An arginine on one of the target's helices is the most distinctive residue of this site: its side chain offers a positive charge, hydrogen-bond donors and a long stem to lie against. The target is a bacterial DUF5615 domain-containing protein, and its partner is an 80-residue minibinder. All structures here are models, and each gain or loss in binding is a computed prediction that no experiment has checked.

Target sequence: MKFKIDENLPIEVAKLLQQVGYDAATVYEQNLAGTADQNIAVVCQTEERIVVTLDMDFADIRAYPPAEYPGIIVMRLKRQDKLHVMNIVNRWIKALPESTVAGQLWIVDERQIRIRGAT

Starting binder: QLNREDWEIIPFSGPDPPLPAIIYLELLKSGQGRELKAPYGDDPIVRRLLAELEAARTDEERRAAARRFDERLAERRRRQ

Structure prediction before any mutation:
């Protein structure tokens, strides 16, 4: 699994994924900061990377049909301070070994992962 | 509006799993120290192990320090 971490998330999210053995990159490392969401989505398709974001626009299945993407993870949190975000990322990382994220939309909050799949 | 008919749910259960030691170190270095009131923030053993991790000069030393830190946190959880 390969990940792209959107600019609205702490860069430490990519480091956490790397620490547990995944390939993760931020949009800053590729000069994509400030790029429209559509351009980031195309890059994720091309690079076969799961997009990880706080932007609920990625949860619109008409704009971003999950079947067309390597995976979409949207975090909808009550708090967005860095430690809180990191704790929630650490939780859904534990679900990755038993999951197929490809073609799925994950909506993550403090209590659960909600998954809408390509099947 | 999301269609709820096709959603699978994976609930989170139990206490928050600890972050890896290297991530705590990165958060401390980024100036987020006031927000790092983790359950172990006042623990002098945890603070010493984080200091050892920060002082590591080689990748081997860093991995060894991180392993000791993670083992210590796992031991503490078993005592809870």
């Amino acid at each position: 699994m390969k990940f792209k971490i959107d600019e609205n998330l702490p860069i430490e999210v990519a480091k956490l994924l790397q620490q547990v053995g995944y390939d993760a990159a931020t949009v800053y490392e590729q000069n994509l900061a400030g790029t429209a969401d559509q351009n980031i989505a195309v890059v994720c398709q091309t690079e076969e990377r799961i997009v990880v974001t706080l932007d609920m626009d990625f949860a619109d299945i008409r704009a971003y049909p999950p079947a067309e993407y390597p995976g979409i993870i949207v975090m909808r949190l009550k708090r967005q301070d860095k430690l809180h975000v990191m704790n929630i990322v650490n939780r859904w990382i534990k679900a990755l070994p038993e999951s197929t994220v490809a073609g799925q939309l994950w909506i993550v909050d403090e209590r659960q992962i909600r998954i809408r799949g390509a099947t | 509006q999301l269609n709820r008919e096709d959603w699978e749910i994976i609930p989170f259960s139990g206490p928050d799993p600890p972050l890896p030691a290297i991530i705590y170190l990165e958060l401390l270095k980024s100036g987020q120290g006031r927000e790092l009131k983790a359950p172990y923030g006042d623990d002098p053993i945890v603070r010493r192990l984080l200091a050892e991790l920060e002082a590591a000069r080689t990748d081997e030393e860093r991995r060894a320090a991180a392993r000791r830190f993670d083992e210590r946190l796992a031991e503490r959880r078993r005592r809870q």

That arginine is target R91, which meets the binder loop running from F12 to P17. Just before this loop, a binder strand pairs with target I113 and I115. After it, the binder's first helix lies against target K15, L16 and M86. Each design below alters the working design, the best so far, and is compared with it.

What do F12V and P20Q do to the starting binder? F12 nestles among target R91, W92, V108 and the stretch from E110 to I113, while P20 rests on target L16 and Q19. The design ranks far lower, and no reliable bound arrangement emerges. Valine probably cannot fill the ring's space, though the more polar, flexible Q20 may share the blame.

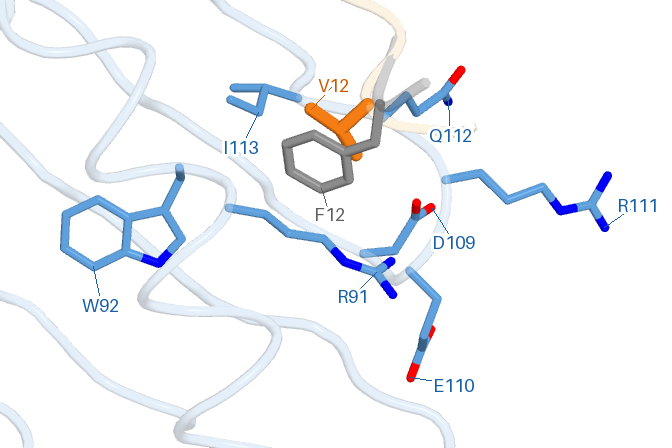
F12V near target R91, W92 and I113, with the old side chain gray, the new one orange and target residues blue. Dashes in these pictures mark polar contacts in a single prediction; some don't hold up in repeat predictions, and the text doesn't count them.

How does the binder fare with L19T and L36F? L19 lies against target M86 and N90, and L36 against target L83. The predicted loss is large, with the binder's placement uncertain. Threonine may offer too little nonpolar surface, or phenylalanine too much bulk.

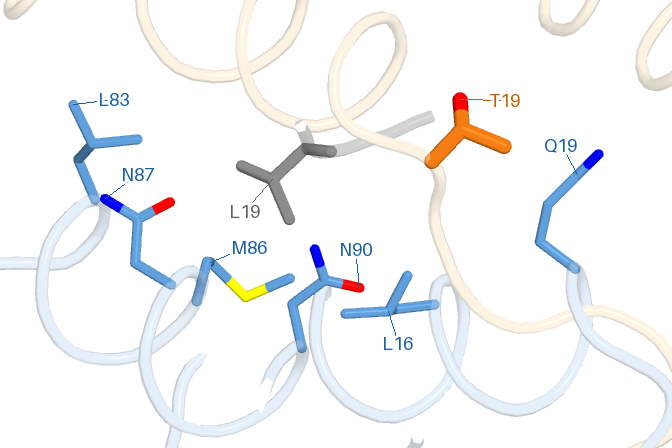
L19T laid onto the earlier design's pose, near target L16, M86 and N90.

What follows from S30N with D70E? S30, in the first helix, only grazes target E12 and K82, and D70, in the third, has no lasting contact with the target. This design ranks far higher and becomes the working design. N30 leans on target E12 and hydrogen-bonds to it, while E70 stays out of contact and binder E26 loses its salt bridge to target K15. The amide's longer reach is the likeliest explanation, although neither change is tested alone.

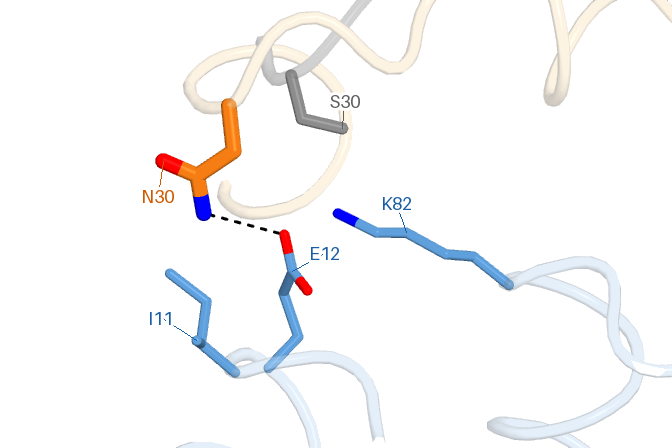
S30N beside target I11, E12 and K82.

Where do W7Y and P11A leave the design? W7 spreads across target L105, I107, R114, I115 and R116, whereas P11, in the binder's strand, just brushes target R111 and Q112. It ranks much lower. Y7 keeps the contacts with R114 through R116 but misses L105 and I107, and binder I9 parts from target R114. A11 touches as lightly as the proline did. Tyrosine's single ring seems too small to cover this hydrophobic patch.

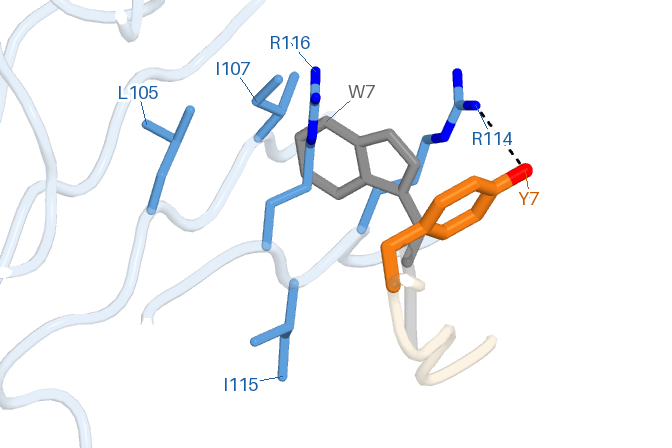
W7Y with target L105, I107, R114, I115 and R116.

What happens with phenylalanine at two positions, D6F and I10F? D6 scarcely reaches target I115. I10 pairs its backbone with target I113 and sets its side chain against I113 and I115. The result is a large predicted loss, without a trustworthy model of the complex. A rigid ring may fit poorly beside the paired strands, but D6F could also contribute.

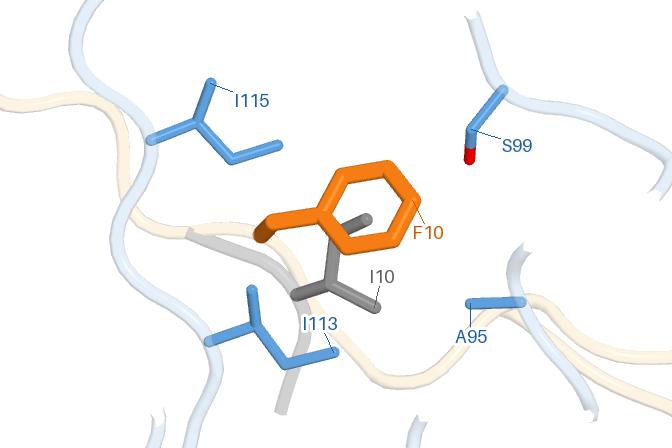
I10F among target A95, S99, I113 and I115.

How does the interface respond to P17A and I23A? P17 rests on target R91 and K94 and hydrogen-bonds through its backbone to target N90, while I23 sits against target K15 and L16. The design falls far down the ranking and cannot be placed with confidence. Both alanines remove nonpolar surface, and A17 probably loosens the loop too.

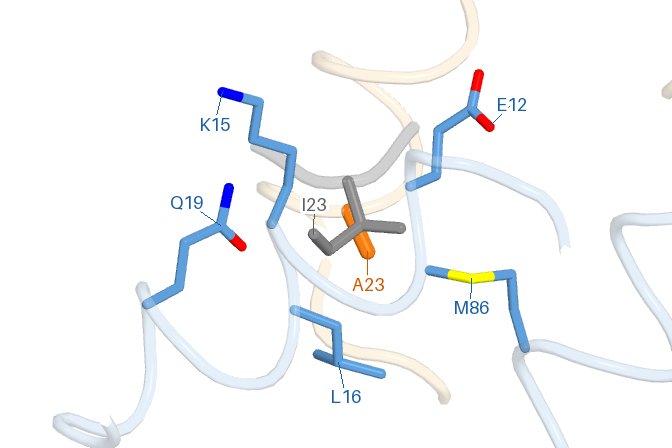
I23A near target K15, L16 and Q19.

What comes of D42S and L49F? Neither D42, in a loop, nor L49, in the second helix, touches the target consistently. There is a predicted gain, and both changes join S30N and D70E in the working design. The new residues also stay off the target, so the contacts do not explain the result. An effect on the binder's own fold is possible.

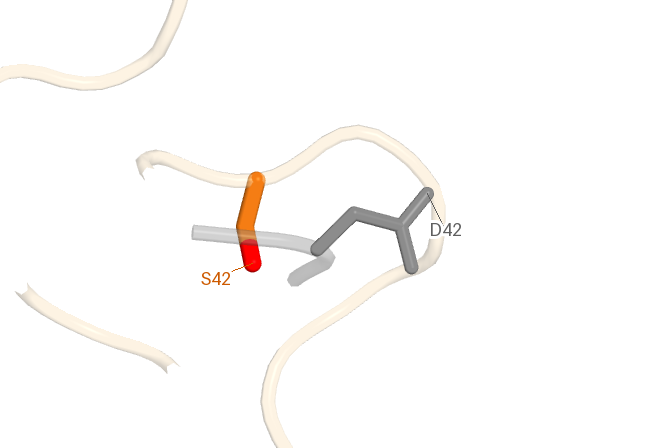
D42S, with no target residue close enough to draw.

What is the effect of I10L with E26N? I10 lies against target I113 and I115, and E26 by now only skims target E12. The design ranks far lower. L10 keeps the backbone bond and contact with I113 but loses I115, and N26 makes no regular contact. Binder L19, I22 and Y24 also come away from target L16, Q19 and L83, respectively. Together with I10F, this suggests a site shaped for isoleucine, though both designs carry a second change.

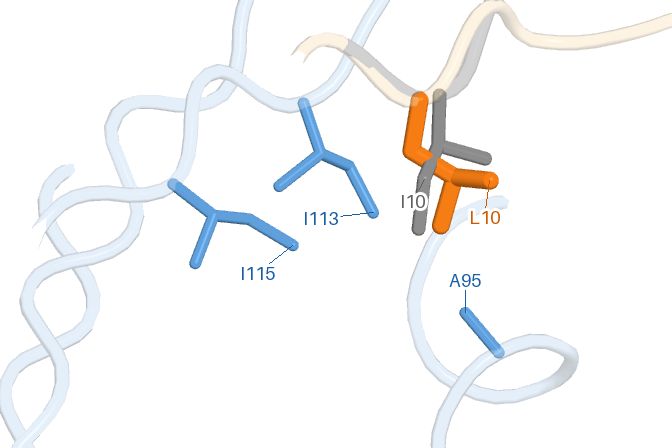
I10L beside target A95, I113 and I115.

How do P18R and L19I compare with the residues they replace? The backbone of P18 hydrogen-bonds to target N90, and L19 now touches target L16 as well as M86 and N90. A large predicted loss follows, and the binder finds no convincing position. Arginine gives up proline's backbone restraint, and isoleucine branches closer to the backbone than leucine, so either could disturb the loop.

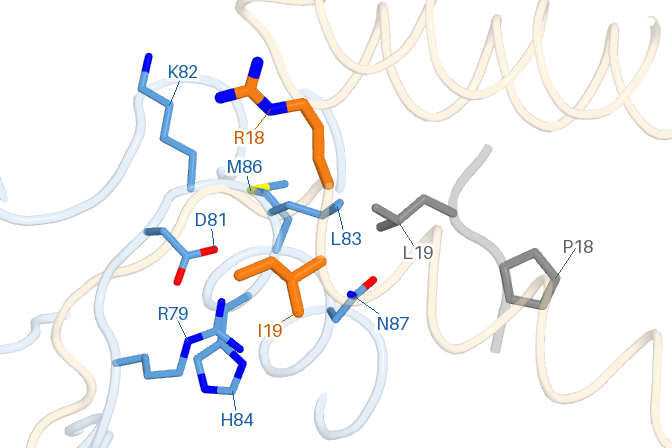
L19I and P18R laid onto the earlier design's pose, near target K82, L83, M86 and N87.

What do S13Y and P15E bring? Both S13 and P15 hydrogen-bond to target R91 through their backbones. This design ranks much lower. Y13 has no persistent target contact, E15 hardly meets R91, and binder G14 loses its own bond to that arginine. A glutamate might seem a natural partner for R91, but the loop's shape appears to matter more than added charge.

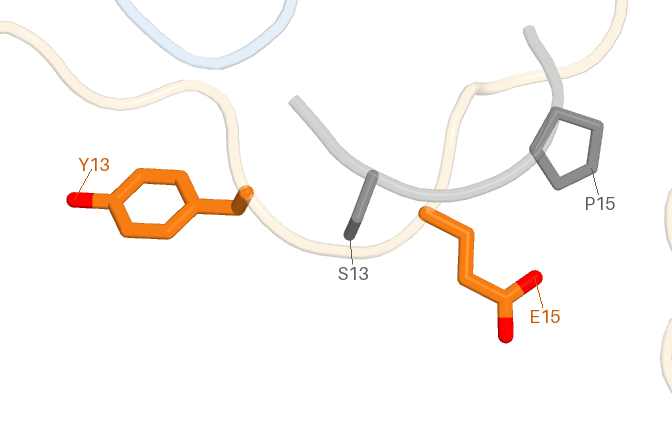
P15E and S13Y with the old binder laid onto the new pose, and no target residue close enough to draw.

How does the design fare with G14E and Y24K? The backbone of G14 bonds to target R91, and Y24, in the first helix, leans on target L83. The predicted loss is large, and the bound arrangement is left unresolved. Glycine may allow a bend that glutamate resists, while a charged lysine is probably a poorer neighbor for L83.

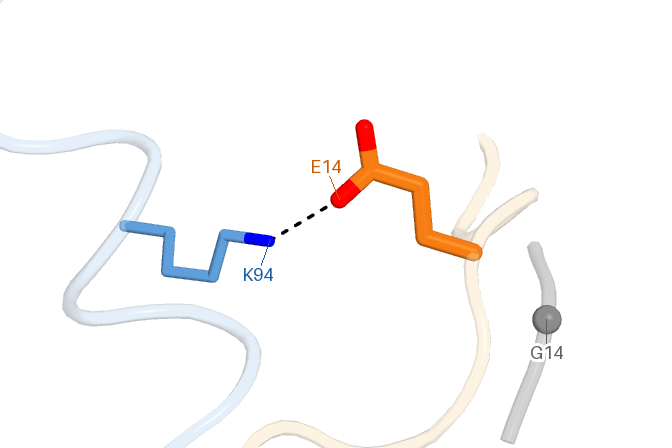
G14E near target K94.

What results from N3D and L19W? N3 has only a glancing contact with target R116, while L19 sits among target L16, M86 and N90. The design ranks far lower, with no dependable placement. Tryptophan is hydrophobic but may be too big for the leucine's space, and any contribution from N3D cannot be separated out.

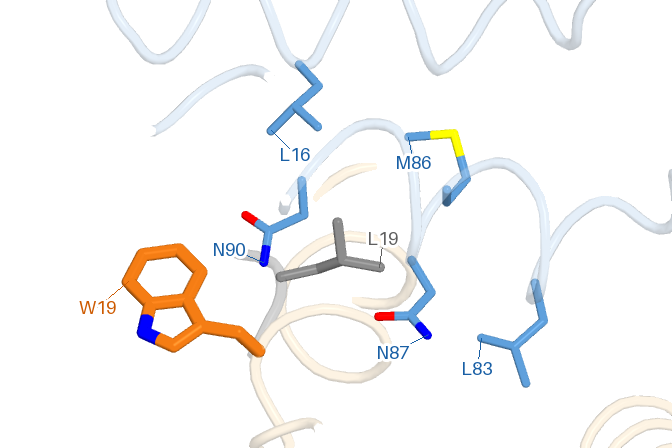
L19W among target L16, M86, N87 and N90.

Where do E8G and I23L place the design? E8 pairs its backbone with target I115, and I23 touches target K15 and L16. They place it much lower. G8 keeps the backbone bond, L23 keeps L16 but trades K15 for target E12, and binder E26 regains its salt bridge to K15. Glycine may make the strand too flexible, or leucine may seat the helix differently.

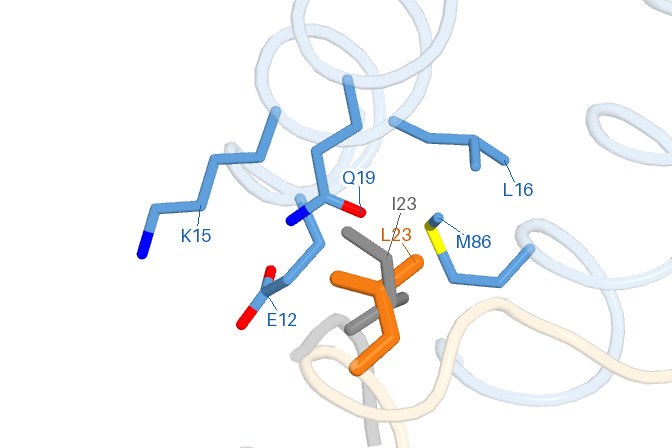
I23L beside target E12, K15 and L16.

What happens with E8Y and F12D? E8 takes part in the strand pairing at target I115, and F12 fills the space by target W92, V108 and I113. The outcome is a large predicted loss, and the model settles on no clear complex. Like valine, aspartate lacks the ring, and its charge would be costly to bury. That suggests position 12 matters, although E8Y may add to the loss.

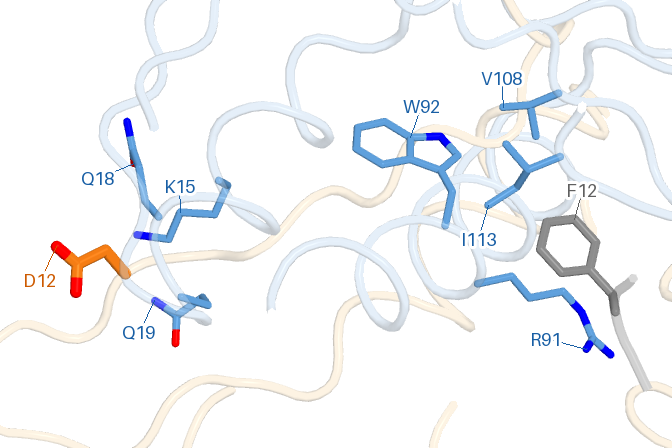
F12D laid onto the earlier design's pose, near target R91, W92, V108 and I113.

What follows from P18G and R34D? P18 makes its backbone bond to target N90, and R34, in a loop, has no stable target contact. The design ranks far lower. G18 preserves the bond and D34 stays clear, but binder D16 loses its salt bridge to target R91, P17 its bond to N90, and I10 its side-chain contact with I113. Binder L19, I23 and L36 pick up target N87, M86 and L83, respectively. The shifts suggest that P18 holds its neighbors in position, which would also fit the P18R design.

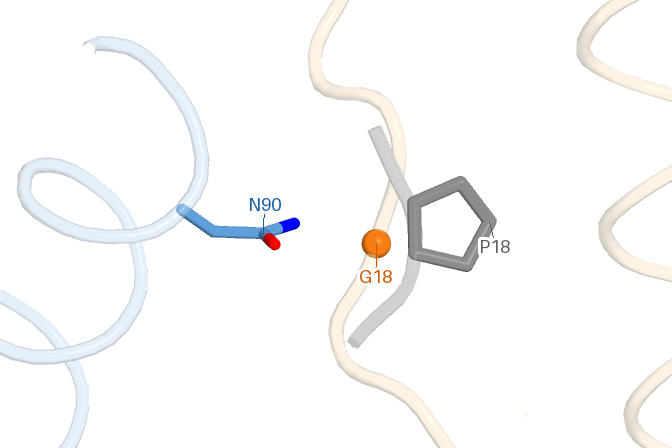
P18G next to target N90.

How do L27I and N30Q play out? L27 touches target E12, K82 and M86, and N30 hydrogen-bonds to target E12. They bring a large predicted loss. Q30 bonds to both E12 and K82, and the salt bridge from binder E26 to target K15 returns, among other new contacts. However, I27 retains only K82, and binder L19 and Y24 lose target L16 and L83. The extra polar bonds apparently cannot make up for the lost hydrophobic fit.

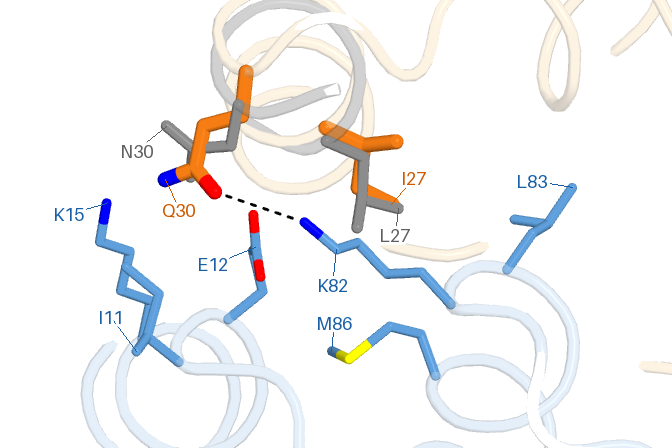
L27I and N30Q near target E12, K82 and M86.

What about L27I paired with L19E? L27 and L19 both rest on target M86, with L27 also reaching E12 and K82, and L19 reaching L16 and N90. The design ranks far lower and yields no credible bound model. Since the previous design still docks with I27, the charge of E19 among nonpolar neighbors is the likelier disruption.

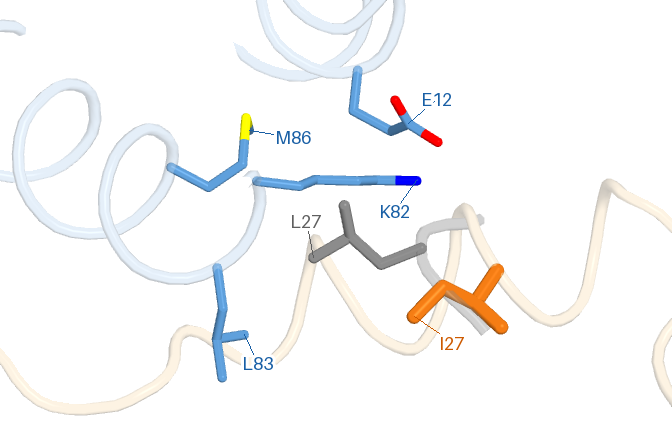
L27I beside target E12, K82, L83 and M86.

The best design overall carries S30N, D42S, L49F and D70E. It ranks far higher than the starting binder, and its interface is predicted with confidence.

Final binder: QLNREDWEIIPFSGPDPPLPAIIYLELLKNGQGRELKAPYGSDPIVRRFLAELEAARTDEERRAAARRFEERLAERRRRQ

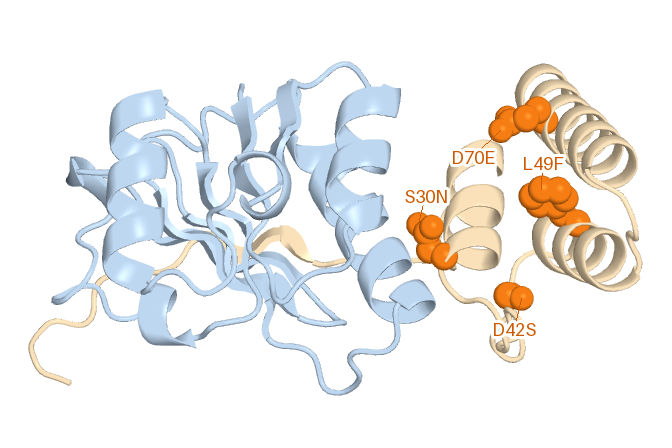
The final complex, with the target pale blue, the binder pale orange and the side chains that differ from the start as orange spheres.

Because the changes come in pairs, the lessons for single positions are inferences. The predictions favor a binder strand paired with target I113 and I115, with isoleucine at position 10, a broad tryptophan at 7 reaching target L105 and I107, and phenylalanine at 12 beside target W92 and V108. Around target R91 and N90, they favor a loop that presents backbone hydrogen-bond partners, shaped by G14, P15, P17 and P18, with binder D16 supplying a salt bridge to R91.

Against target L16, L83 and M86, the preferred binder side chains are closely fitted and largely nonpolar: leucine at 19 and 27, isoleucine at 23 and tyrosine at 24. Asparagine at 30 adds a hydrogen bond to target E12. The predictions argue against shrinking the aromatic anchors, putting charges on hydrophobic patches, replacing the loop's prolines or glycine, and treating leucine and isoleucine as interchangeable.